# A Minibinder at the Surface of a Flavin Reductase

The starting design is a 64-residue helical minibinder set against a flavin reductase from Actinomycetes.

Target sequence: MGLARRPRRPPRPPVRRPADPARHLGDPLTPSDFVEAVAGFATGVVVLTVRDGRDDLGTTVTSFMSVSLEPPMVLAGVASSSYLAEVLSRTDRWAATVLGAGQRALAGRFAAEGRPSARLLLASEPHHRGEASGALIPDSGVTALECETRQRIEAGDHTLFTAEVLTTDYVARDQKPLIRVNRRYLGGE

Starting binder: MLTEAEEFVEAVKELLEIFGISVEDPRLKDALSFKGSEQQEKLKEYLSDREIRMVYEIIERLKQ

Folding the sequences together gives this model.
């Protein structure tokens, strides 16, 4: 497998895209304008997992950040209409796995619309259950955290879940993170 | 003409193919090693209720 490498472009002055000629006070941004504007914000890539009875759900998110040291807290944003958000509305404990650079395919499987359970999505990947959450956790990644929700906050079409980190299931200091920027995955060159 | 069990199993395989899931998990391999209605039953034990509904939705779409 060859490394995907984007060559450096020659420097050009930034070209500000012209303001929409019809834009004035009160006009909302279009979704595509917003997505374009924020695409340059690089993030890690996280898979959230939760156990719901006989089901194991999981979703790739990039709306994830550490928030507090004392107590240790994180924030995850999940589409409010998603089945994961519905399960998380009634299930307090879940896991977050920060993906490594070699895990693009896993990120894609957990982002696919209509996807089956995390159990099936991990069927060919080594994985285990977190002791605190019961959630499925891939054995590989940068780090895996088991979390307990403290607040659920509506934010437009997403729900924010603030959560206390109960335990670090693993930390793999040699793993390079999977990065998402400009609507693409970067993992190294 | 497929039996009910054969339709179910084919729809499970379609689900796996749609999402690029290889059959390496021993529990899934075990379920697939059975035959006929027992194979359907073992797959239903492995799958969640939500996944069973997805399988029947696939069956319905394939009949249209």
């Amino acid at each position: 497998m060859g490394l995907a490498r984007r060559p450096r472009r020659p420097p050009r002055p930034p070209v500000r895209r012209p303001a929409d000629p019809a834009r004035h006070l009160g006009d909302p941004l279009t979704p595509s304008d917003f997505v374009e504007a924020v695409a340059g914000f690089a993030t890690g890539v996280v898979v959230l997992t939760v156990r719901d009875g006989r089901d194991d759900l999981g979703t790739t998110v990039t709306s994830f950040m550490s928030v507090s040291l004392e107590p240790p807290m994180v924030l995850a944003g999940v589409a409010s209409s998603s089945y994961l958000a519905e399960v998380l509305s009634r299930t307090d404990r879940w896991a977050a796995t920060v993906l490594g650079a070699g895990q693009r395919a896993l990120a894609g499987r957990f982002a696919a619309e209509g996807r089956p359970s995390a159990r099936l999505l991990l069927a060919s990947e080594p994985h285990h259950r977190g002791e605190a959450s019961g959630a499925l956790i891939p054995d590989s990644g940068v780090t895996a955290l088991e979390c307990e929700t403290r607040q659920r906050i509506e934010a437009g079409d997403h729900t924010l879940f603030t959560a206390e980190v109960l335990t670090t299931d693993y930390v793999a200091r040699d793993q390079k993170p999977l990065i998402r920027v400009n609507r693409r995955y970067l993992g190294g060159e | 003409m497929l039996t009910e069990a054969e339709e179910f199993v084919e729809a499970v395989k379609e689900l796996l193919e749609i999402f690029g899931i290889s059959v390496e998990d021993p529990r899934l391999k075990d379920a697939l090693s059975f035959k006929g209605s027992e194979q359907q039953e073992k797959l239903k034990e492995y799958l969640s209720d939500r996944e069973i509904r997805m399988v029947y939705e696939i069956i319905e779409r394939l009949k249209q």

The binder's Phe19, on helix 1, rests against the target loop from Ala112 to Pro116, and the binder loop that follows runs along Leu120, Ala123 and Ser124. The end of binder helix 3 meets the target's Arg54 and Arg119, while helix 4 presents charged side chains to Arg54, Asp55, Ser117 and Arg119.

All structures and binding outcomes here are computed, not measured. Each step swaps one or two binder residues in the parent, the best design up to that point.

## Helix 1, its loop and helix 3

What happens when E24N and Y46Q are made together?

The predicted effect is negative. In the parent, Glu24 touches the target's Ser124, while Tyr46 lies against Leu120 and hydrogen-bonds through its backbone to Arg119. The variant cannot be placed reliably on the target. Losing the aromatic ring may matter, but the two swaps cannot be separated.

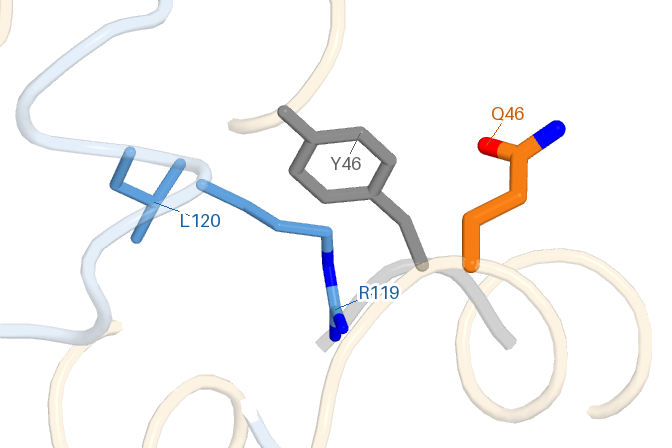
Y46Q near Arg119 and Leu120, with the old side chain in gray, the new one in orange and target residues in blue. These views use one predicted model apiece and draw its polar contacts as dashes; only those that persist from model to model count as bonds in the text.

How does the binder fare with F19M and K44I?

Predicted affinity falls. Phe19 covers the target's Ala112, Gly114, Arg115 and Pro116, and the backbone of Lys44 bonds to Arg54. No dependable model of the new complex emerges. Flexible methionine might cover the loop less well than a flat ring, though isoleucine could also be responsible.

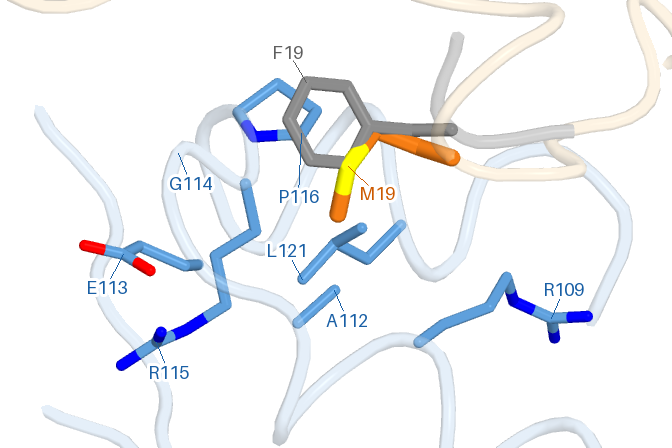
F19M beside the target loop from Ala112 to Pro116.

What does F19Y do?

Predicted affinity holds about steady, so the parent stays. Tyrosine keeps the ring's contacts, and its hydroxyl adds a hydrogen bond to the backbone of the target's Gly114. An exposed hydrogen bond may gain little because it replaces one with water.

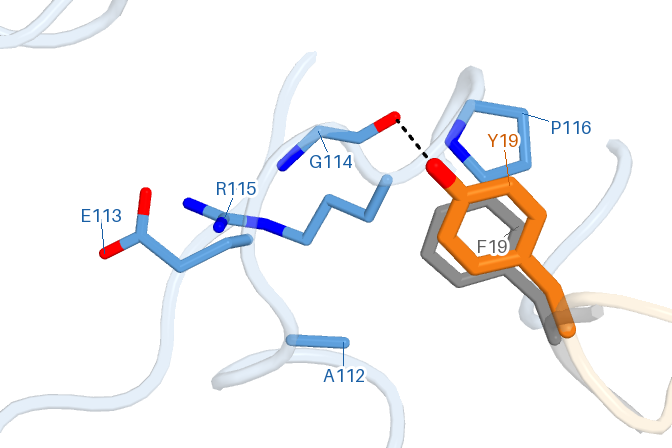
F19Y with target residues Ala112 through Pro116.

What follows from E24M?

The predicted effect is neutral, and the swap is not kept. Methionine touches the target's Ser124 just as glutamate does, which suggests that this contact does not need a negative charge.

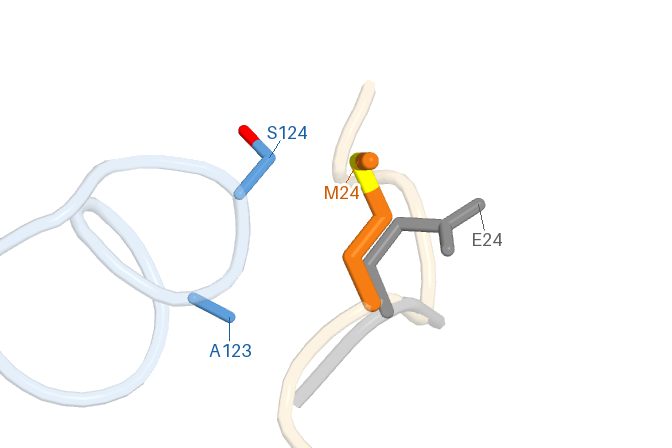
E24M next to the target's Ala123 and Ser124.

## Helix 4 and the opposite end of the chain

How does E51V affect the design?

The predicted effect is negative. Glu51 hydrogen-bonds to both the side chain and backbone of the target's Ser117, forms a salt bridge with Arg119, and touches Pro116 and Leu120. The variant's position on the target is uncertain. Valine's side chain can make none of those polar bonds, a likely reason for the decline.

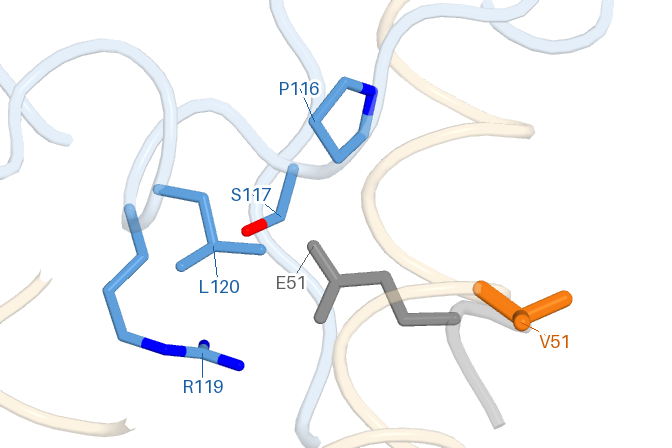
E51V, laid onto the parent's pose, with the target's Pro116, Ser117, Arg119 and Leu120.

What about T3S, near the binder's N-terminus?

Predicted affinity is essentially unchanged, and the parent remains. Neither threonine nor serine makes lasting contact with the target here. Elsewhere, the binder's Ile21 reaches Leu121 and its Leu47 reaches Leu120, without evident benefit.

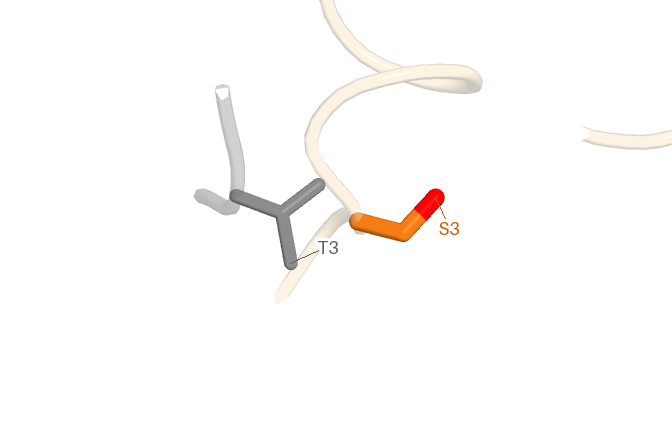
T3S, with no target residue close enough to be drawn.

What comes of combining F19Y with E51D?

Predicted affinity rises sharply, and this design becomes the parent. Tyr19 now hydrogen-bonds to the backbones of the target's Glu113 and Gly114. The shorter Asp51 keeps both bonds to Ser117 and the contact with Leu120, but gives up Pro116 and the Arg119 salt bridge.

Elsewhere, the binder's Ile21 gains Leu121, and the backbones of its Ser22 and Glu24 bond to Ser124 and Ala123, respectively. Its Arg50 loses a salt bridge with Asp55. Since F19Y alone is neutral, the gain points to E51D or to the pairing. Perhaps the shorter acid lets the binder settle closer.

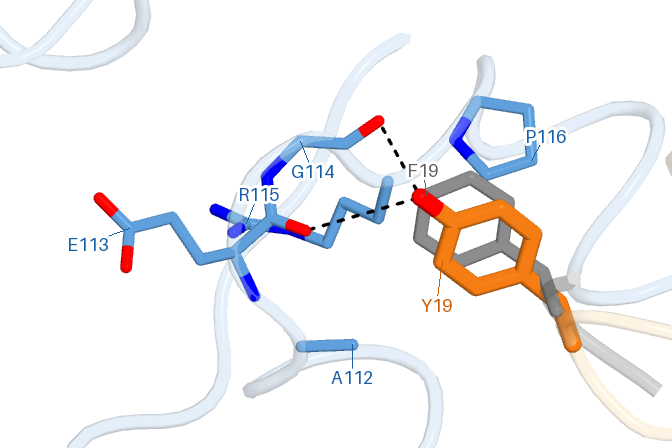
F19Y against the target segment from Ala112 to Pro116.

## Helix 3 and the connecting loops

What is the result of Y46A?

The predicted effect is strongly negative. In the current parent, Tyr46 lies against the target's Arg119 and shares hydrogen bonds with it through both its backbone and its hydroxyl. Alanine only grazes that arginine.

The binder's Ile21, Ser22 and Asp25 also lose contacts with Leu121, Ser124 and His127, respectively, and new contacts from its Leu15, Leu47 and Asp49 do not compensate. The tyrosine appears to brace the wider interface.

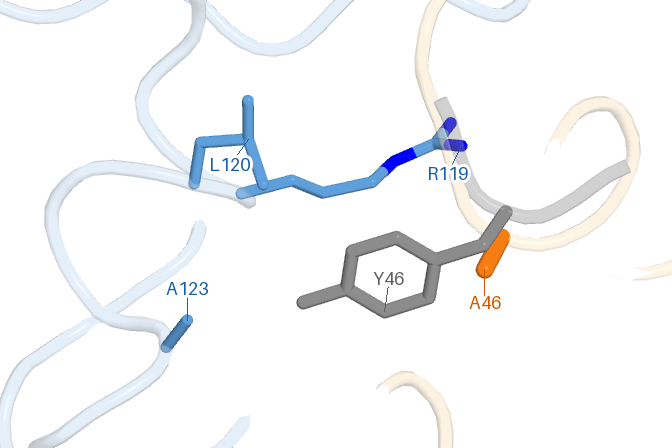
Y46A among the target's Arg119, Leu120 and Ala123.

Where do D25G and E45L leave the design?

Predicted affinity falls steeply. Asp25 makes a backbone-to-backbone bond with the target's Ala123 and touches His127, while Glu45 offers its backbone to Arg54. The variant has no trustworthy placement. Glycine could loosen the binder's loop, but leucine's share of the loss is unknown.

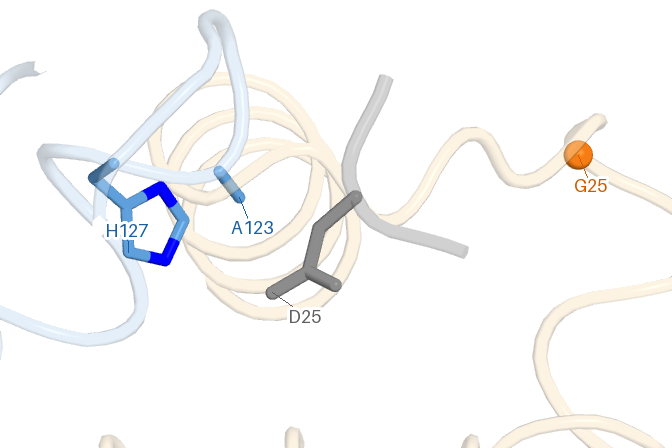
D25G, laid onto the parent's pose, near the target's Ala123 and His127.

How does S48T play out?

The predicted effect is positive, and the swap is carried into a new parent. Ser48 hydrogen-bonds to the target's Asp55. Threonine loses that bond but stays against Asp55 and also reaches Ser117, while the binder's Arg50 regains its salt bridge with Asp55. The extra methyl group may fill space and steady the turn into helix 4.

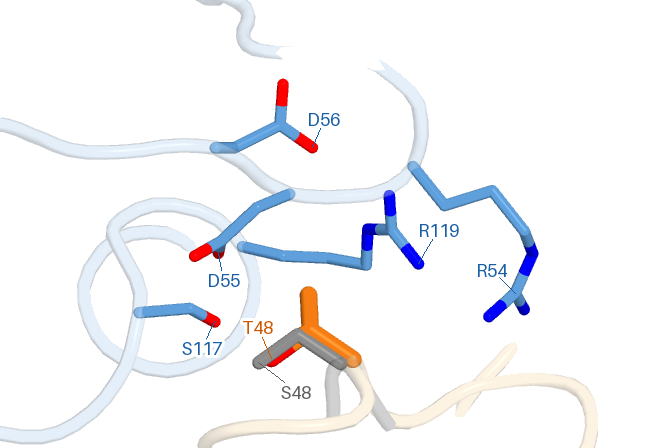
S48T with the target's Arg54, Asp55, Ser117 and Arg119.

What do E24R and L47Y do together?

A large fall in affinity is predicted. Glu24 bonds through its backbone to the target's Ala123 and touches Ser124, while Leu47 meets Leu120. How the variant would sit is unresolved. Tyrosine may crowd that leucine pair, or arginine may be unwelcome on an arginine-rich surface; neither swap is tested alone.

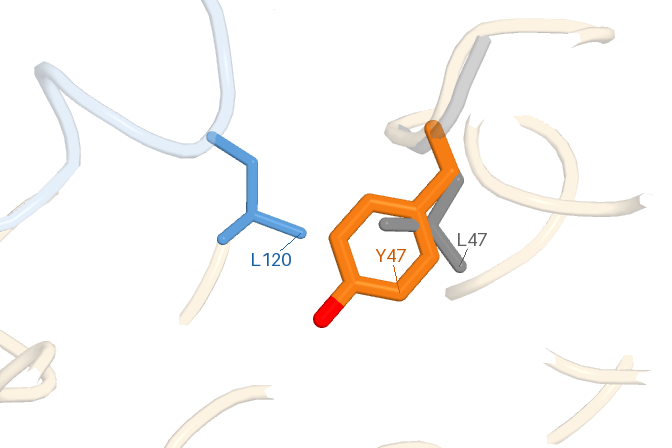
L47Y beside the target's Leu120.

## Side chains along the helices

What does K44M bring?

Predicted affinity stays level, and the parent is retained. Lys44 only brushes the target's Arg54, whereas Met44 hydrogen-bonds to it through the backbone. That bond needs no particular side chain, so lysine's charge seems dispensable.

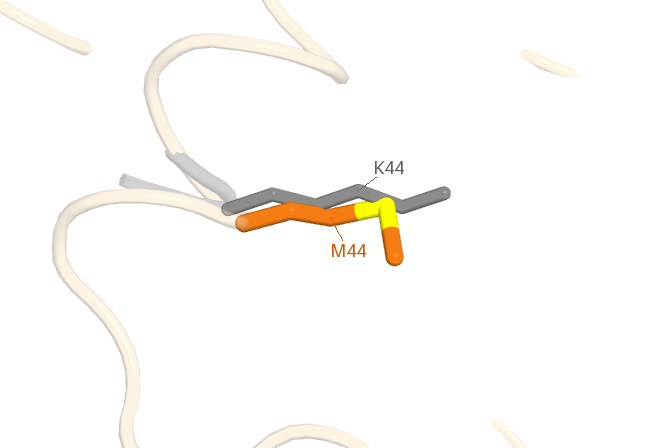
K44M, with no target residue near enough to appear.

How does the design respond to Y46D with R50A?

The predicted effect is heavily negative. The swaps remove the tyrosine that holds the target's Arg119 and the arginine that pairs with Asp55, leans on Tyr83 and bonds to the backbone of Arg115. The modelled complex is too uncertain to interpret. Given Y46A, losing the ring could suffice, so Arg50's own contribution remains open.

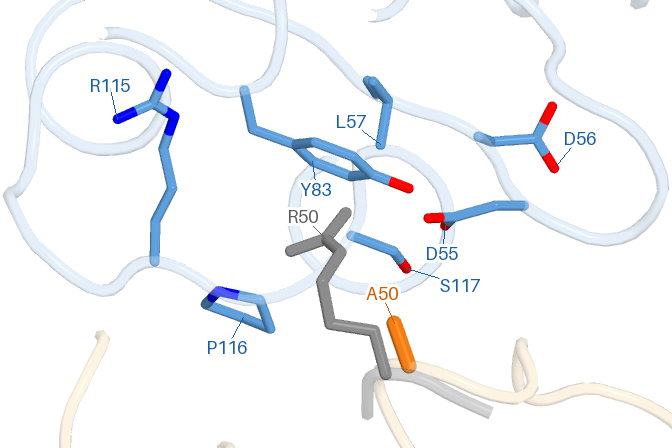
R50A near the target's Asp55, Tyr83 and Arg115.

What is the effect of L16V?

Predicted affinity falls. Both leucine and valine make only glancing contact with the target's Leu120, and the binder's Ser22 gains a backbone-to-backbone bond with Ser124, so the contacts do not explain the result. Valine is less suited to helices and may unsettle helix 1.

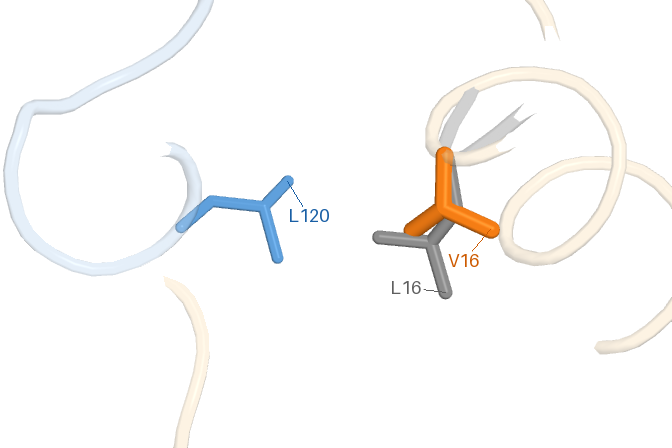
L16V next to the target's Leu120.

What happens with R27Q and D51A?

Predicted affinity drops a long way. Arg27 hydrogen-bonds to the target's His127, and Asp51 grips Ser117. No convincing bound arrangement is found. Like valine, alanine at position 51 cannot make those side-chain bonds, which fits the decline, although R27Q may contribute.

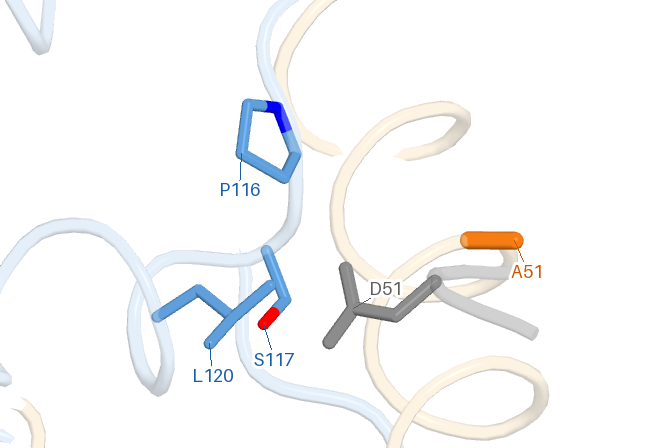
D51A, laid onto the parent's pose, with the target's Pro116, Ser117 and Leu120.

## The whole interface

The best design overall carries F19Y, S48T and E51D. Its predicted binding is far better than the starting design's, and its interface is modelled with confidence.

Final binder: MLTEAEEFVEAVKELLEIYGISVEDPRLKDALSFKGSEQQEKLKEYLTDRDIRMVYEIIERLKQ

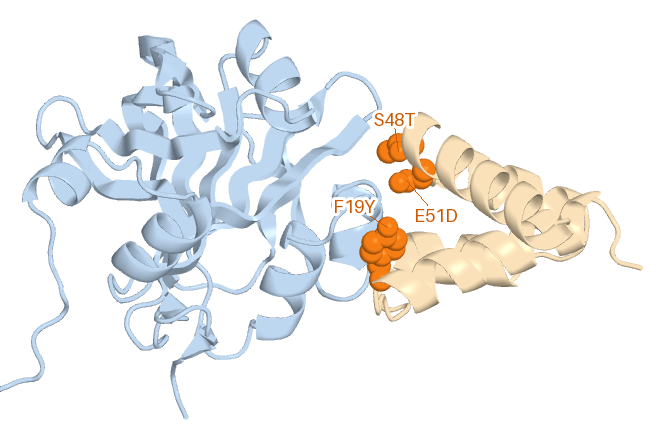
The final complex, with the target in pale blue, the binder in pale orange and the side chains that differ from the start as orange spheres.

The predictions favor an acid at binder position 51 to hold the target's Ser117, best as aspartate alongside Tyr19, whose ring covers the loop from Ala112 to Pro116. They also favor tyrosine at 46 against Arg119, threonine at 48 between Asp55 and Ser117, and leucine over valine at 16.

On weaker evidence, from contacts and paired swaps, they support keeping the binder's Ile21 and Leu47 against Leu120, its Asp25 and Arg27 by His127, and its Asp49 and Arg50 opposite Arg54 and Asp55. Binder positions 3, 24 and 44 each tolerate at least one alternative. The clearest swaps to avoid are those that remove the ring at 46 or put a nonpolar side chain at 51.